# Mutational analysis of an antibody Fv designed against RelE

RelE is the toxin of a bacterial toxin–antitoxin addiction module. The site addressed here spans loops and neighbouring strands, with a helix at one edge.

Target sequence: MFKIKFKESVAKDLKKISKVEISKILTKIETDLPTKAEILPNLKGEFLGLKKYRIGDYRVIFCLLDETTILITRIGHRGSVYKVK

Starting Fv: VH: QVQLVESGPEMRKPGESLKISCKTSGYSFSDYPHAWVRQLPGKGLQWMGIIWDAIDLIRYHPSVQGHVTMSTDSSLTTAYLQWSSLKASDTGIYYCARVGVSKYDLLILDSWGQGTLVTVSS VL: DIQLTQSPDSLAVSLGERATINCKSSQSLLYKYVKKNKLAWYQHKSGQPPKLLFFWASNRASGVSDRFSGSGSGTDFTLTIDNLQAEDVALYYCQHTSYYKLNFGQGTKLEIK

This is the structural model for those sequences.
Amino acid sequence: MFKIKFKESVAKDLKKISKVEISKILTKIETDLPTKAEILPNLKGEFLGLKKYRIGDYRVIFCLLDETTILITRIGHRGSVYKVK
Amino acid sequence: QVQLVESGPEMRKPGESLKISCKTSGYSFSDYPHAWVRQLPGKGLQWMGIIWDAIDLIRYHPSVQGHVTMSTDSSLTTAYLQWSSLKASDTGIYYCARVGVSKYDLLILDSWGQGTLVTVSS
Amino acid sequence: DIQLTQSPDSLAVSLGERATINCKSSQSLLYKYVKKNKLAWYQHKSGQPPKLLFFWASNRASGVSDRFSGSGSGTDFTLTIDNLQAEDVALYYCQHTSYYKLNFGQGTKLEIK
């Protein structure tokens, strides 16, 4: 069973998202992502070696730190989540 | 065009500090983890650690944890390996490498620096 | 942690003959979701940095001669060099990677007999 950790910067990502969507996203991260994380492919291009998980128009960017830990590195809308400010 | 160029050979005495560098070019530095791998005299290749600044990941092999420090400077596209107090047993060749991540998390060391000879003797 | 044991530690093979290097892991390296093995092979020639030969046990890296082949599954893996050439003298390593760990086998020294 994977435990979920969030990179500290994700707090800023969530501030840009409505509370209704945050609740939906976090529920999917806790209930669905652990069963899919290992089979999801790594991203191409920027941030090669990270994975994405789709929830509607939102994307959760993550990696597997170890056998029991998923690290969430970004959460955002599909149009902006890959951009670095 | 992918290049990793390490700093030159070093001679030191036990107890001295040392910082060696791995300057990269031809790719986006923060898109890849970087690794340090050493070969001690009469020994095989041993990974020392892996660092990825984009996600603040640093992982050391247990045999060097607490003895060395890895760091990066993304503005200089450079990875560093540092000792605060060298031992004679640190004598060896130190390679930096770019870590490619294959589909489903297979890590490969797909590009390597030329190696830095570190000699530590009284 | 997974331990990789190579055999032999060294071998000498005549030019034009076949060299065989084995790697055995303490646990299966088979990635159950895609039935691929998380193992790579490297060549390390004197005075040069190491060079990737194979990933996923049998997938040839760019620029690696057809004389080399990688095979095996689960816990037992083999690197084979056919028609041995003088430039093949090197140390050879298998590697397993998982969760940002980069474990190497102890290495096998290949020489010309």

Structures and outcomes alike are computed rather than measured, with every effect judged by a structure prediction model's interface score. Antibody residues are marked HC (heavy chain) or LC (light chain), and unmarked residues belong to RelE. Numbering is sequential along each chain. Each variant derives from the current lead, initially the starting Fv.

## 1. HC D31L and HC G100R

HC D31 in CDR-H1 grazes the RelE loop from G45 to L48, while HC G100 in CDR-H3 has no consistent contact. With leucine and arginine in their places, the variant is superior by the score and becomes the current lead. HC L31 packs against E46, and HC R100 has no stable partner. Removing a negative charge near E46 may help, but neither mutation is tested alone.

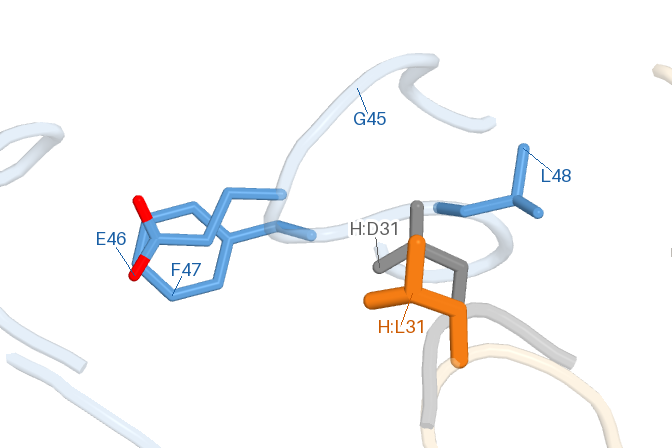
HC D31L, with the old side chain in gray, the new one in orange and RelE G45, E46, F47 and L48 in blue. Throughout, dashed lines are the polar contacts of just the one model drawn; only those that persist from model to model count as bonds in the text.

## 2. HC A54L

Leucine replaces a CDR-H2 alanine whose backbone hydrogen-bonds to K7. The score is essentially unchanged, and the mutation is not kept. HC L54 retains that bond and reaches L50, a gain possibly offset by CDR-H3 losing I39 and some backbone bonding to N42.

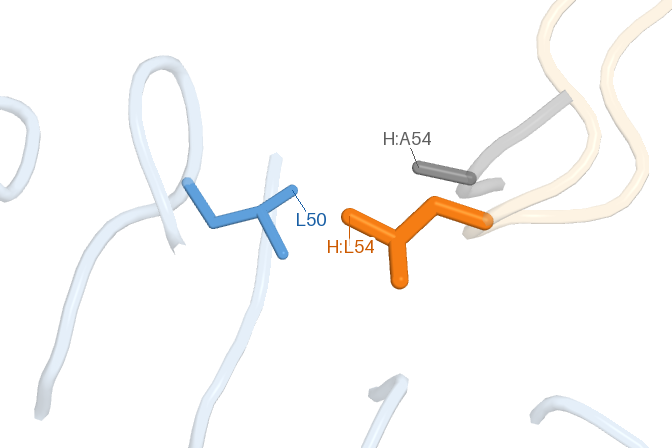
HC A54L beside RelE L50.

## 3. HC D105E

HC D105 in CDR-H3 hydrogen-bonds to N42 through both backbone and side chain, and forms a salt bridge with K51. Glutamate is inferior by the score. It keeps the salt bridge but loses both hydrogen bonds, suggesting that the shorter aspartate is better spaced to serve both partners.

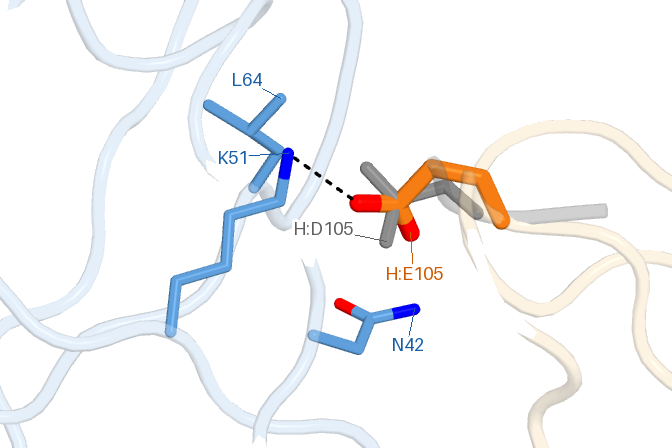
HC D105E with RelE N42, K51 and L64.

## 4. HC W52M and HC A54L

In CDR-H2, HC W52 lies against G49 and L50, and the HC A54 backbone bonds to K7. The methionine and leucine pair is inferior by the score. HC M52 only brushes L48, while HC L54 meets F47 and loses K7. The new packing may not repay the lost contacts, although this variant cannot separate the two effects.

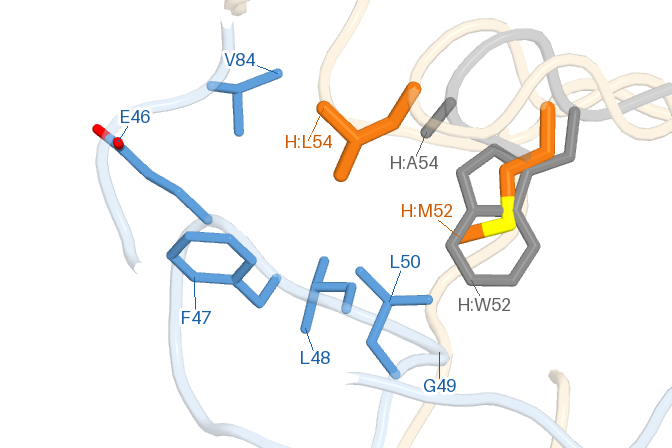
HC W52M and HC A54L with RelE E46 to L50 and V84.

## 5. HC Y32I

Isoleucine replaces the CDR-H1 tyrosine that rests on L48. By the score, the result is inferior. HC I32 still contacts L48, but CDR-H3 loses I39 and rearranges its bonds to N42. Those shifts also occur without penalty in variant 2, so the contacts leave this result unexplained.

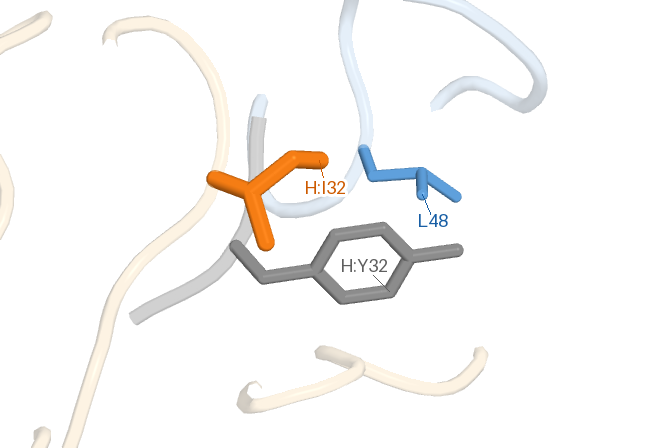
HC Y32I beside RelE L48.

## 6. HC S102T

HC S102 in CDR-H3 makes only marginal contact with N42. Threonine is superior by the score and is carried forward. The backbones of HC T102 and HC K103 now bond to N42 in place of those of HC Y104 and HC D105, and HC V101 packs against it too. The β-branched side chain may favor a loop shape that fits around N42.

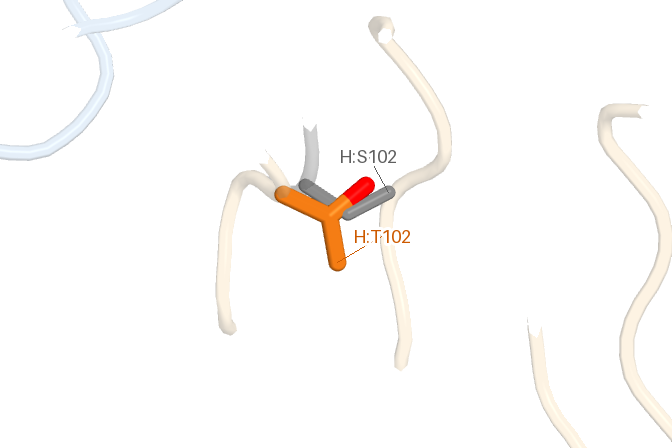
HC S102T, with no RelE residue close enough to be drawn.

## 7. HC L31F

In the current lead, HC L31 lightly touches E46 and L48. Phenylalanine here is inferior by the score. The ring packs against E46 with no other contact changes, so the cause is unclear, but more packing on this glutamate is evidently not enough.

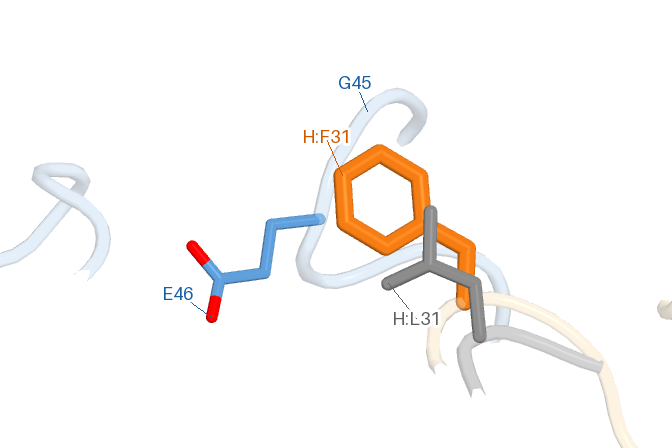
HC L31F with RelE G45 and E46.

## 8. HC W52M

Methionine replaces the tryptophan lying against G49 and L50, this time as a single mutation. The variant is superior by the score and becomes the current lead. HC M52 and HC P33 both pack on L48, HC Y32 moves from L48 to F47, and HC L31 gains a backbone-to-backbone hydrogen bond with F47. HC A54 gives up its bond to K7. The slimmer, flexible side chain plausibly lets the RelE loop settle against CDR-H1.

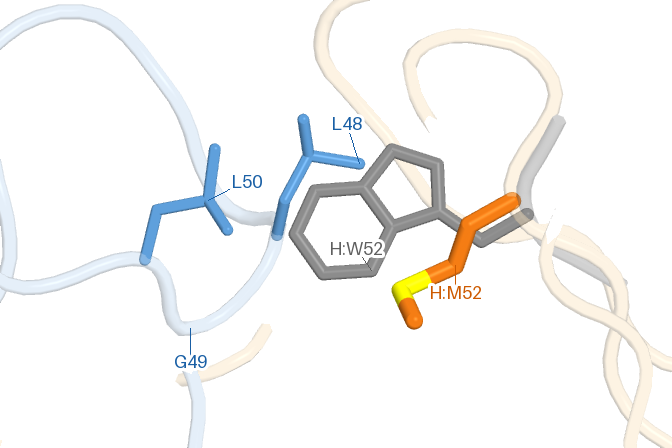
HC W52M with RelE L48, G49 and L50.

## 9. HC A54L

HC A54 now just skims L48 and K85. In this background, leucine is markedly inferior by the score. It contacts F47 and L50 and restores the backbone bond to K7, but CDR-H1 loses the contacts gained in variant 8. The larger residue appears to compete with CDR-H1 for the same RelE loop.

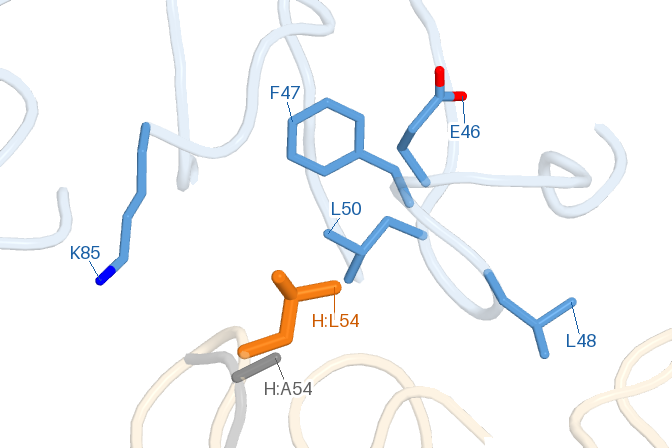
HC A54L with RelE E46, F47, L48, L50 and K85.

## 10. HC Y32E

Glutamate replaces the tyrosine that now packs against F47. This variant is far inferior by the score. HC E32 scarcely reaches L48, the bond between HC L31 and F47 disappears, and HC P33 and HC M52 lose their packing on L48. A carboxylate probably suits this nonpolar patch poorly, and the isoleucine result suggests that the ring's shape matters as well.

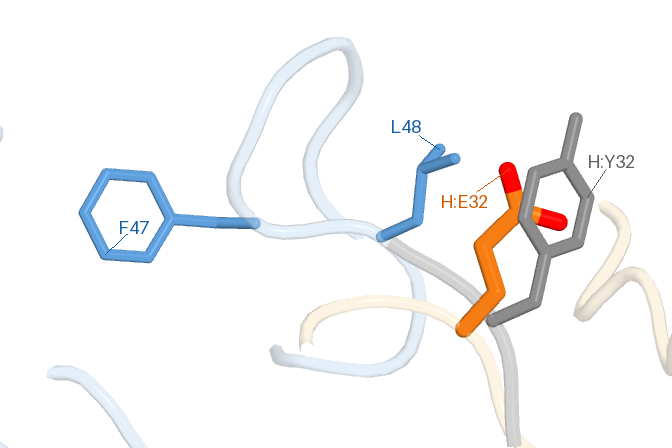
HC Y32E with RelE F47 and L48.

## 11. HC A54L and LC Y33N

HC A54 sits at the fringe of L48 and K85, while LC Y33 in CDR-L1 hydrogen-bonds to E38 and packs against E38 and I39. Introducing leucine and asparagine makes the design substantially inferior by the score. LC N33 retains only I39, HC L54 makes glancing contacts, and HC L31 loses its bond to F47. Asparagine may be too short to engage E38, but HC A54L alone incurs a large penalty, so the LC contribution is unresolved.

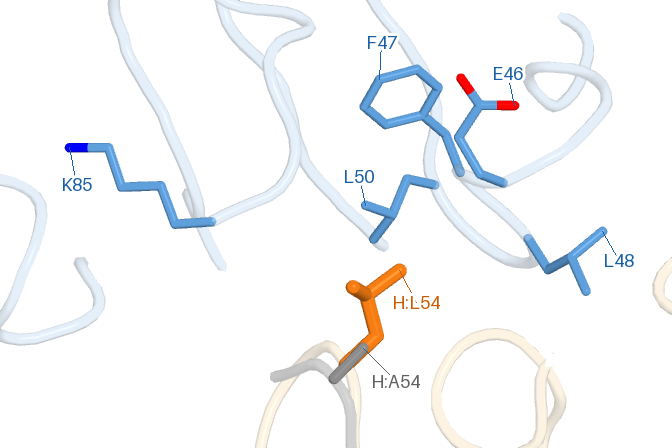
HC A54L with RelE E46, F47, L48, L50 and K85.

## 12. HC P33Q

HC P33 in CDR-H1 packs against L48. With glutamine there, the variant is strongly inferior by the score. HC Q33 hydrogen-bonds to the L48 backbone, but HC M52 loses L48, and both HC L31 and HC V101 lose their backbone bonds to F47. A polar side chain likely disrupts the nonpolar seat for L48.

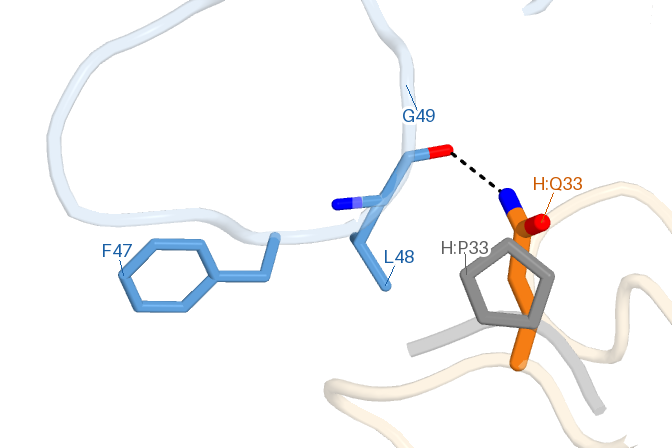
HC P33Q with RelE F47, L48 and G49.

## 13. HC P33L and HC A54L

Leucines replace HC P33, which packs on L48, and HC A54, which grazes L48 and K85. The variant is comparable by the score, and the current lead stands. Both leucines contact L48, HC L54 also reaches V84, and the backbone bonds to F47 survive. Compared with variant 9, HC P33L offsets the cost of HC A54L, perhaps by keeping HC L54 away from F47.

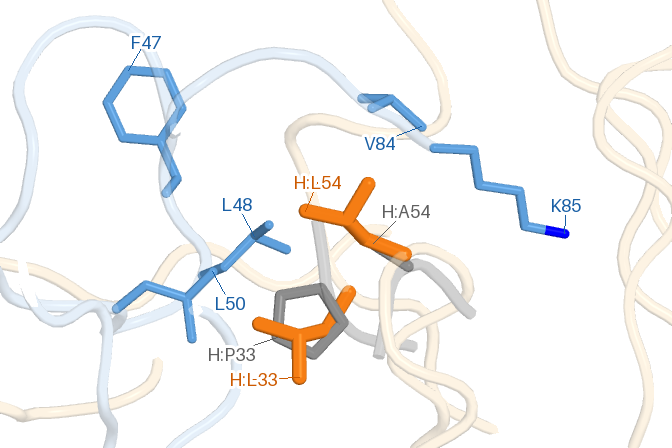
HC P33L and HC A54L with RelE F47, L48, L50, V84 and K85.

## 14. LC Y99I

LC Y99 in CDR-L3 lies along L64, L65, D66 and E67. Isoleucine is inferior by the score. It keeps only a faint contact with L64, while LC K32 loses a salt bridge to E38 and LC Y100 a bond to the L48 backbone. The compact branched side chain probably cannot cover the surface spanned by tyrosine.

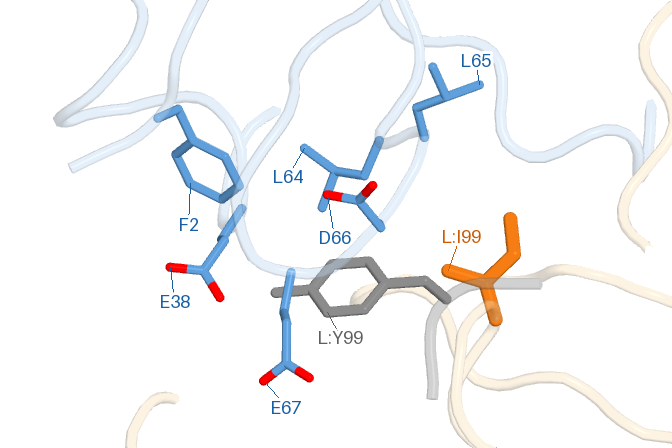
LC Y99I with RelE F2, E38 and L64 to E67.

## 15. LC K101H

Histidine replaces a CDR-L3 lysine that has no persistent contact with RelE. The score stays about level, and lysine is retained. Histidine also finds no partner, consistent with a position that contributes little to the interface.

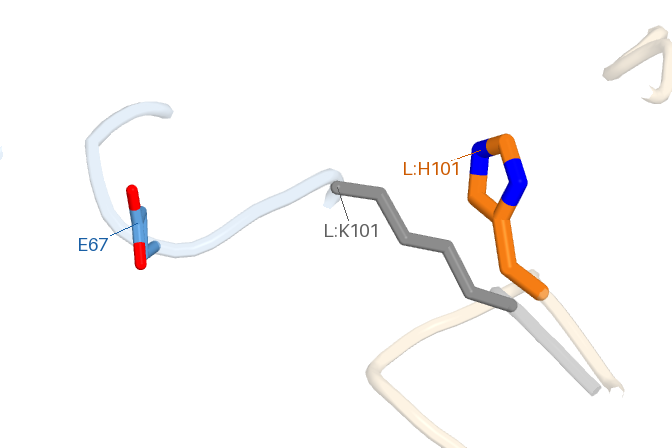
LC K101H with RelE E67.

## 16. HC V101M

HC V101 in CDR-H3 shares a backbone hydrogen bond with F47 and packs against F47, L48 and G49. Methionine is far inferior by the score. It keeps L48 and G49 but loses F47, as do HC L31 and HC Y32, and HC P33 loses L48. The longer side chain may push the RelE loop out of its seat.

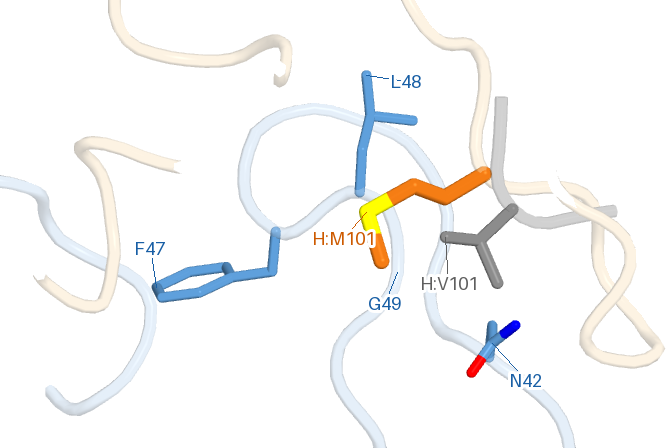
HC V101M with RelE N42, F47, L48 and G49.

## Final design

Variant 8 is the best overall and is far superior to the starting Fv by the score. It carries HC D31L, HC W52M, HC G100R and HC S102T, and its interface is predicted with confidence.

Final Fv: VH: QVQLVESGPEMRKPGESLKISCKTSGYSFSLYPHAWVRQLPGKGLQWMGIIMDAIDLIRYHPSVQGHVTMSTDSSLTTAYLQWSSLKASDTGIYYCARVRVTKYDLLILDSWGQGTLVTVSS VL: DIQLTQSPDSLAVSLGERATINCKSSQSLLYKYVKKNKLAWYQHKSGQPPKLLFFWASNRASGVSDRFSGSGSGTDFTLTIDNLQAEDVALYYCQHTSYYKLNFGQGTKLEIK

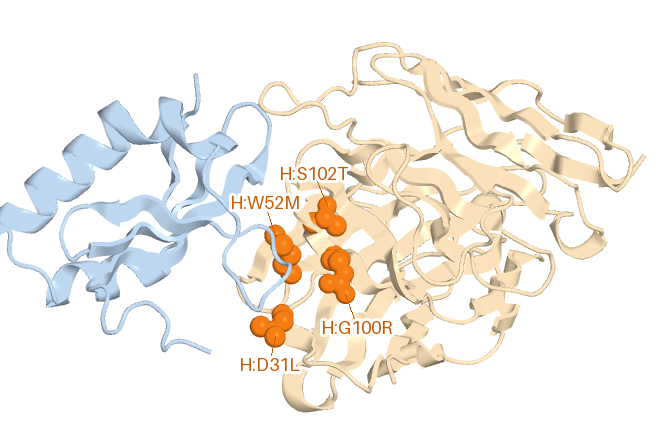
The final complex, with RelE in pale blue, the Fv in pale orange and side chains that differ from the start as orange spheres.

## What the predictions favor against RelE

The predictions favor a close, largely nonpolar fit around F47 and L48. HC L31 and the compact HC V101 pair their backbones with F47, while the HC Y32 ring and HC R100 pack against it. L48 is best accommodated by a nonpolar residue at HC 33 and a flexible methionine at HC 52, with HC 54 kept small while HC 33 is proline.

Around this core, the favored residues are threonine at HC 102, beside N42, and a short acid at HC 105, bridging N42 and K51. A broad aromatic at LC 99 covers L64 to E67. LC Y31, LC K32 and LC Y33 engage E38, although none is tested alone.

The predictions disfavor glutamate or isoleucine at HC 32, glutamine at HC 33, isoleucine at LC 99, and larger replacements for HC L31, HC V101 or HC D105. Above all, they disfavor new contacts that displace the central RelE loop: every large drop coincides with loss of the backbone bond between HC L31 and F47.